# Mutating a minibinder against a PaaX-like Cas2-like domain

The binder covered an exposed β-strand near the target's C-terminus, a neighbouring helix bearing both hydrophobic and acidic side chains, and part of another strand. The target was the transcriptional repressor PaaX-like central Cas2-like domain-containing protein from the Parcubacteria group, and the binder was a 92-residue minibinder.

Target sequence: MAKTSRDAHKHIRELSEFFRDGKEIALEIVEEFINQYKRKKYLRQSLERLTARGFLKTKDGKISPTKEGLRFFRRHMKNKMTAIPKEGKWYLISFDIPVKLNSKRVALRRLLRDFNFYPFQKSVWIGPEPLSAEVWEFIVENKLEKFCRPMFVEILE

Starting binder sequence: QKKKIRLRVYGFIPIDELFKNFFLFKRNFREAYSKTKDPKEREKLLKFYERTLKIYQKRYEYLKKNPEESLKGKYIVEIDPNGEIKYIEKIQ

Co-folded model of the target and the binder:
Amino acid sequence: MAKTSRDAHKHIRELSEFFRDGKEIALEIVEEFINQYKRKKYLRQSLERLTARGFLKTKDGKISPTKEGLRFFRRHMKNKMTAIPKEGKWYLISFDIPVKLNSKRVALRRLLRDFNFYPFQKSVWIGPEPLSAEVWEFIVENKLEKFCRPMFVEILE
Amino acid sequence: QKKKIRLRVYGFIPIDELFKNFFLFKRNFREAYSKTKDPKEREKLLKFYERTLKIYQKRYEYLKKNPEESLKGKYIVEIDPNGEIKYIEKIQ
Repeated sequence: MAKTSRDAHKHIRELSEFFRDGKEIALEIVEEFINQYKRKKYLRQSLERLTARGFLKTKDGKISPTKEGLRFFRRHMKNKMTAIPKEGKWYLISFDIPVKLNSKRVALRRLLRDFNFYPFQKSVWIGPEPLSAEVWEFIVENKLEKFCRPMFVEILE
Repeated sequence: QKKKIRLRVYGFIPIDELFKNFFLFKRNFREAYSKTKDPKEREKLLKFYERTLKIYQKRYEYLKKNPEESLKGKYIVEIDPNGEIKYIEKIQ
């Protein structure tokens, strides 16, 4: 049992790093990671619970997330980094994605909405929290990083 | 109604740089690992990946405790309805 809710969040966060990209991972790599921790018993229990909940599956010595697991692990990364919120301060992303990559721009907009970003101006979106790891993963995997400009702002008018 | 909006931009955003650099690292690691055949070299890559994960996690925990680093550098900008950004002035 995790001793606190903070401890439980830490164990899930540590495991989420292995599973958020959806790829198969050899069990020995996951076991090696777990064995490095002082609280390896709790990490191993978390792995078992995630599998029982249908978030992970194993086959042929490899472990991978299910569709439901991917959503769960990506959601936990969303809460992993938090800037100190102050009244009137917001996170923006400006993106200038070429027309020929329109399908990626549409996908990015949908993903931004899933992580509490909303349209502010044309191709400028605003949210109360930093861009999530999931959004950055999408940006980098689709080679969009050079078209995206994140900003931390205070609205003056 | 969309119009020109003025913003005070706090410049450096270490958390965004952390995430961007981490996923760039993962992309590069995936490519290198897929092209490496020698078992000894594959093991070295896995150990490097694990050490690098720890470094990024440590940096993340540091940034959570030290949010003032995201407040360095200030600009006044203007964003028009088309999303064009114009720098007006630098504020210390």

All structures and binding effects described here were predicted by computation, not measured in a laboratory.

In the starting model, binder Arg6, Arg8 and Tyr10 paired through backbone hydrogen bonds with target Leu156, Glu154 and Phe152. The binder's first helix laid Phe19, Phe23 and Leu24 along the target helix carrying Ala133, Trp136 and Val140, while binder Arg27 and Arg30 formed salt bridges with target Glu145 and Glu141. Each round mutated the best design so far and was compared with it.

## Round 1: L24I

L24I left predicted binding essentially unchanged and was not kept. Leucine and isoleucine both rested against target Val140, suggesting that this helix position accepted either branching pattern.

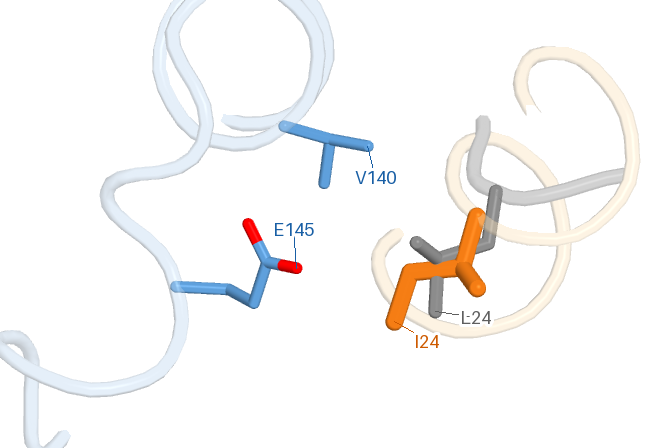
L24I beside target Val140 and Glu145, with the old side chain in gray, the new one in orange and target residues in blue. These views use one predicted model apiece and draw its polar contacts as dashes; the text follows the consensus of the predictions, so the two can differ.

## Round 2: K3M/I15R/F19K

K3M/I15R/F19K was predicted to weaken binding greatly. Binder Lys3 had made a backbone hydrogen bond to target Gln121, Ile15 had touched target Pro130, and Phe19 had covered target Ser132, Ala133 and Trp136. The variant could not be placed reliably. Putting two charges against a largely nonpolar patch may have been costly, but no mutation was tested alone.

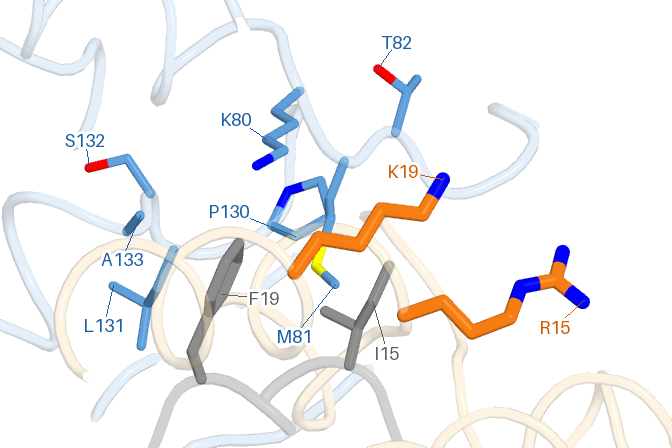
F19K and I15R, overlaid on the earlier pose, near target Pro130, Ser132 and Ala133.

## Round 3: R6K/F19H/N82L

R6K/F19H/N82L was favored by the calculation and became the best design so far. Binder Lys6 kept the backbone hydrogen bond with target Leu156 but lacked arginine's packing there. Binder His19, a smaller and more polar ring, retained target Ala133 and Trp136 while losing Ser132. Binder loop position 82 only grazed target Lys122, before and after. These contacts did not explain the gain.

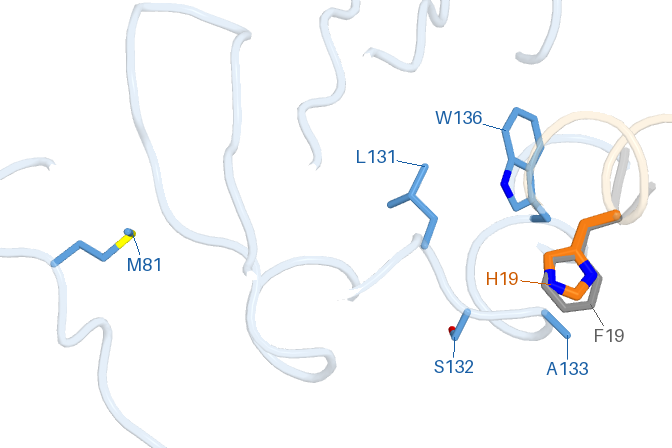
F19H beside target Ser132, Ala133 and Trp136.

## Round 4: I13E/F23W/G83L

Predicted binding was far weaker with I13E/F23W/G83L, and no dependable model of the complex emerged. Binder Ile13 had lain against target Pro150, Met151 and Phe152, and binder Phe23 against target Ala133, Trp136, Glu137 and Val140. Binder Gly83 had skimmed the surface around target Gln121. A charge in a hydrophobic site or added bulk at the other positions could have been responsible.

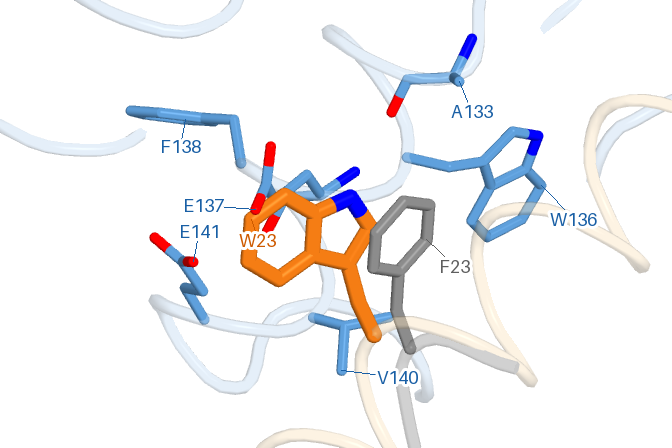
F23W, overlaid on the earlier pose, among target Ala133, Trp136, Glu137 and Val140.

## Round 5: F23Y

F23Y alone underperformed severely in silico. The tyrosine still touched target Glu137 and Val140 but lost Ala133 and Trp136. Nearby, binder Leu24 lost contact with target Glu145, Lys26 its salt bridge to target Glu137, and Arg27 its packing against target Val140. The site apparently accommodated the added hydroxyl poorly, unsettling the helix contacts.

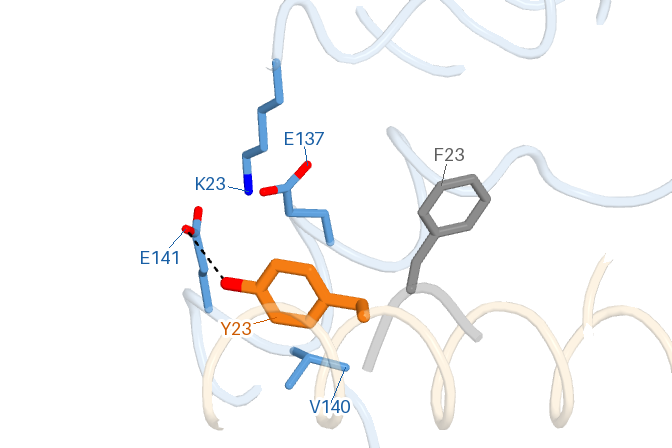
F23Y near target Glu137, Val140 and Glu141, with the old binder overlaid on the new pose.

## Round 6: R27E

The calculation strongly disfavored R27E. Binder Arg27 had leaned on target Val140, hydrogen-bonded to its backbone and paired with target Glu145. The variant's placement was uncertain, but glutamate could not donate that hydrogen bond and would probably repel this acidic surface.

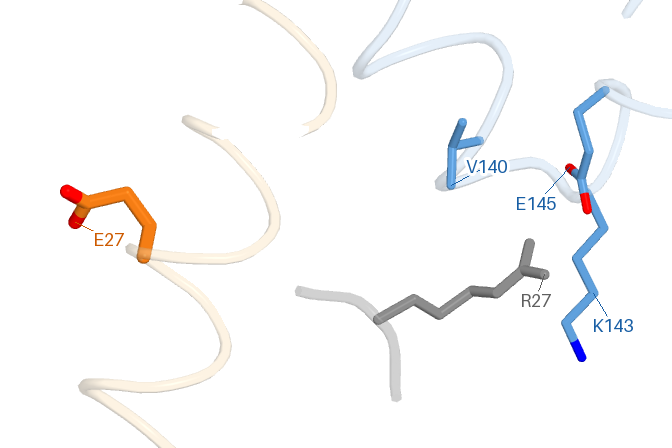
R27E, overlaid on the earlier pose, near target Val140, Lys143 and Glu145.

## Round 7: F23Y/L24I/R27A

F23Y/L24I/R27A was predicted to weaken binding sharply. Binder Tyr23 kept phenylalanine's neighbours this time, while Ile24 held target Val140 but lost Glu145. Binder Ala27 made no lasting contact. A salt bridge formed between binder Arg30 and target Glu137, and another broke between binder Glu68 and target Lys89. Removing Arg27 plausibly hurt, although F23Y had been damaging by itself.

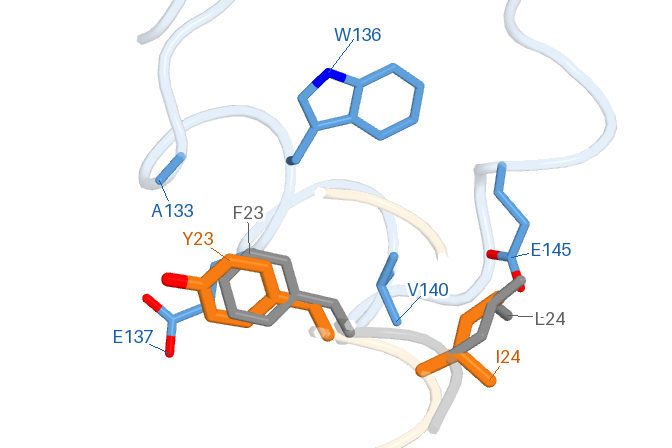
F23Y and L24I beside target Ala133, Trp136, Glu137, Val140 and Glu145.

## Round 8: L7I/I15V/F23W

With L7I/I15V/F23W, predicted binding was much weaker. Binder Ile7 preserved contact with target Val153 and Ile155, as did Val15 with target Pro130. Binder Trp23 replaced packing against target Ala133 with a hydrogen bond to its backbone. Binder Lys26 and Glu68 lost their salt bridges, and Arg27 its packing against target Val140. The larger ring may have disturbed the helix, though its effect was not isolated.

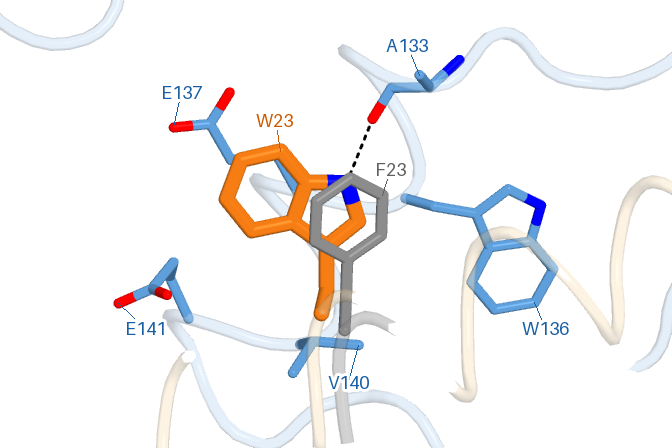
F23W among target Ala133, Trp136, Glu137 and Val140.

## Round 9: R8K/Y10F/K20A

R8K/Y10F/K20A underperformed in silico. Backbone pairing survived, but target Glu154 lost both the salt bridge from binder Arg8 and the hydrogen bond from binder Tyr10, a likely cost. Binder Ala20 still touched target Trp136. Contacts from binder Arg27 and Glu68 also diminished.

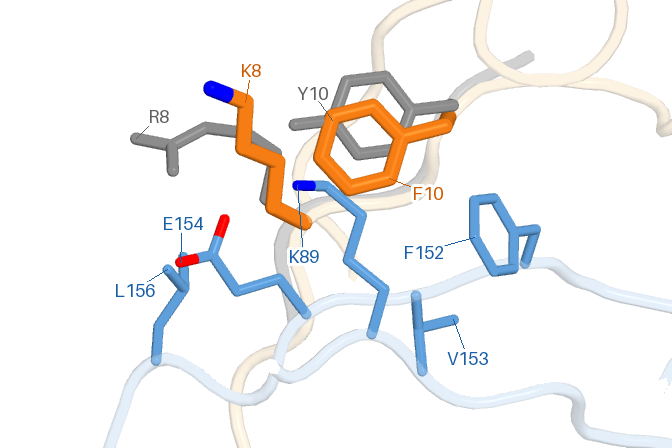
Y10F and R8K near target Lys89, Phe152 and Glu154, with the old binder overlaid on the new pose.

## Round 10: L24F

L24F was disfavored by the calculation. Phenylalanine met target Val140 and Glu145 just as leucine had, and only the salt bridge from binder Glu68 to target Lys89 disappeared. The local contacts offered no clear explanation.

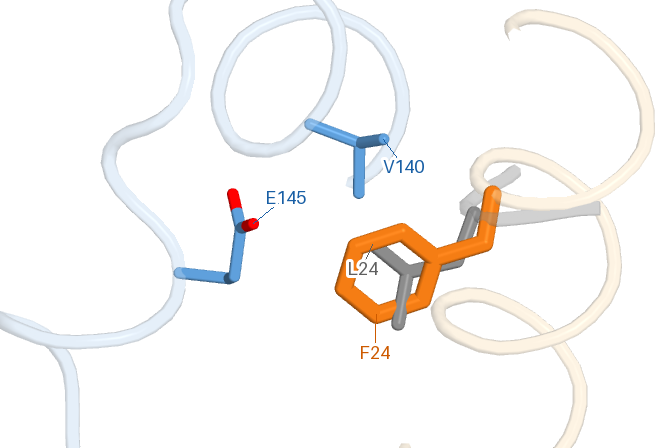
L24F beside target Val140 and Glu145.

## Round 11: R8K/F23L/D80N

R8K/F23L/D80N made predicted binding far weaker. Binder Lys8 lacked the salt bridge to target Glu154, Leu23 fell short of target Ala133, and position 80 remained at the fringe of target Gln121. Binder Gly11 and Phe12 gained contacts, while Tyr10, Ile13 and His19 lost some. The shorter side chains at positions 8 and 23 may both have contributed.

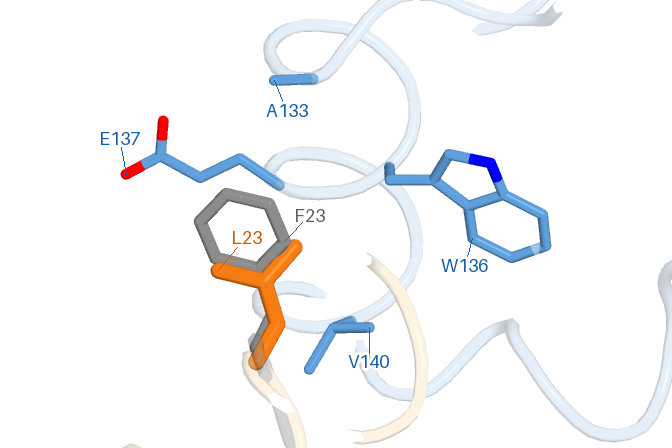
F23L among target Ala133, Trp136, Glu137 and Val140.

## Round 12: F12V

F12V was predicted to strengthen binding and was carried forward with the round 3 mutations. Binder Phe12 had made no persistent contact, and valine merely brushed target Pro150. However, binder Gly11 gained a backbone hydrogen bond with target Phe152, Leu7 reached target Phe120, and Ile13 exchanged target Met151 for Pro130, although binder Glu68 lost its salt bridge. The benefit was probably indirect, with the smaller loop residue allowing the strand pairing to extend.

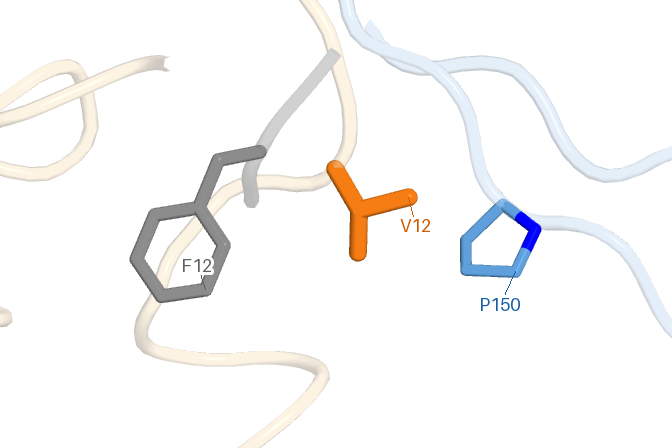
F12V near target Pro150, with the old binder overlaid on the new pose.

## Round 13: K20R/L24I/L82N

K20R/L24I/L82N performed about as well in silico as the best design so far and was not adopted. Binder Arg20 and Ile24 kept target Trp136 and Val140, respectively, but both lost target Glu145, suggesting that those contacts mattered little. Binder Arg27 gained target Lys143, and the restored binder Asn82 scarcely reached target Lys122.

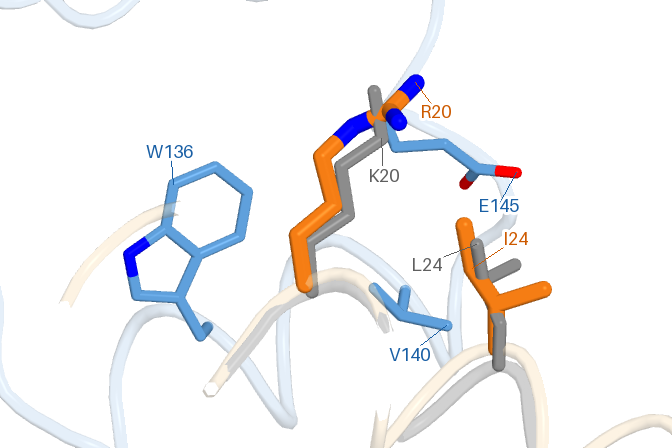
K20R and L24I beside target Trp136, Val140 and Glu145.

## Round 14: R8M/I15P/K20R

R8M/I15P/K20R was heavily disfavored by the calculation. Binder Met8 kept the backbone pairing with target Glu154 but lost the salt bridge. Binder Pro15 still met target Pro130, and Arg20 behaved as in round 13. Binder Ile79 lost its hydrogen bond to target Gln121, while Tyr87 gained one to target Arg149. Since K20R had appeared tolerable, the missing charge or proline's constraint on the helix seemed likelier causes.

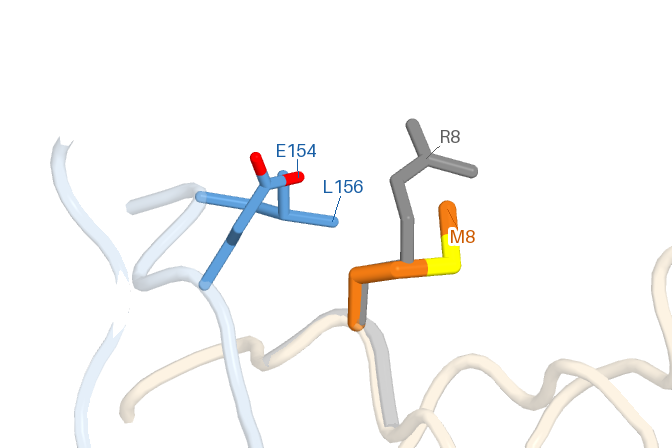
R8M beside target Glu154 and Leu156.

## Round 15: R8Q/F23V/R27M

R8Q/F23V/R27M underperformed by a wide margin in silico. Binder Gln8 lost the salt bridge to target Glu154, and Val23 no longer reached target Ala133. Binder Met27 only grazed target Val140 and Glu141, without arginine's polar bonds. Among other rearrangements, binder Gly11 lost its hydrogen bond with target Phe152. Losses on both strand and helix probably added up.

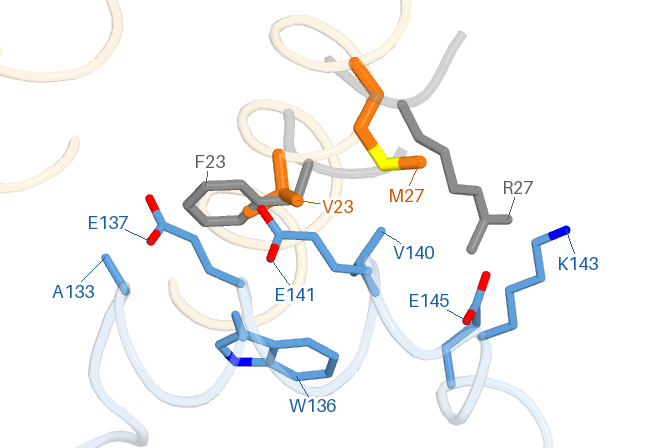
F23V and R27M near target Ala133, Trp136, Val140 and Glu145.

## The final design: R6K/F12V/F19H/N82L

The round 12 design was the best overall. Its interface was modelled with confidence, and its predicted binding was far stronger than that of the starting design.

Final binder sequence: QKKKIKLRVYGVIPIDELHKNFFLFKRNFREAYSKTKDPKEREKLLKFYERTLKIYQKRYEYLKKNPEESLKGKYIVEIDPLGEIKYIEKIQ

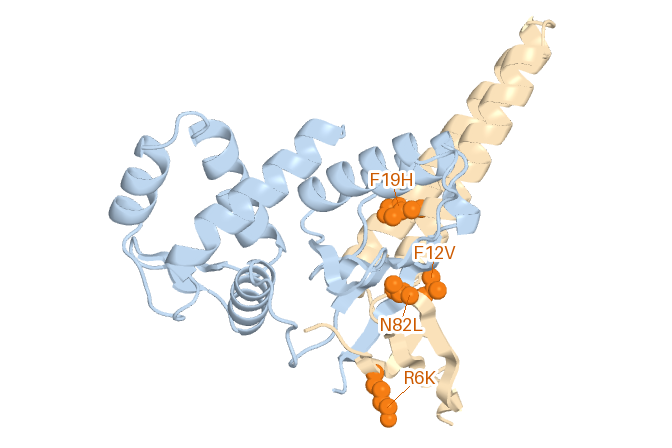
The final complex, with the target in pale blue, the binder in pale orange and side chains that differ from the start as orange spheres.

## What the predictions favored

Along the target's exposed strand, the predictions favored backbone pairing through binder positions 6, 8, 10 and 11, with Arg8 and Tyr10 also engaging target Glu154 through their side chains. Every variant lacking Arg8 lost that salt bridge and fared worse, though all carried other mutations. Valine was preferred to phenylalanine at binder position 12, and hydrophobic Leu7, Ile13 and Ile15 supplied the surrounding packing.

Against the target helix, the predictions favored phenylalanine at binder position 23 and arginine at 27, each supported by a single-mutation comparison. Leucine or isoleucine suited position 24, and histidine was acceptable at 19. The clearest things to avoid were a hydroxyl on the ring at 23, phenylalanine at 24 and a negative charge at 27. Combined mutations also argued, less directly, against larger or smaller residues at 23, neutral ones at 27, and charges at 13, 15 or 19.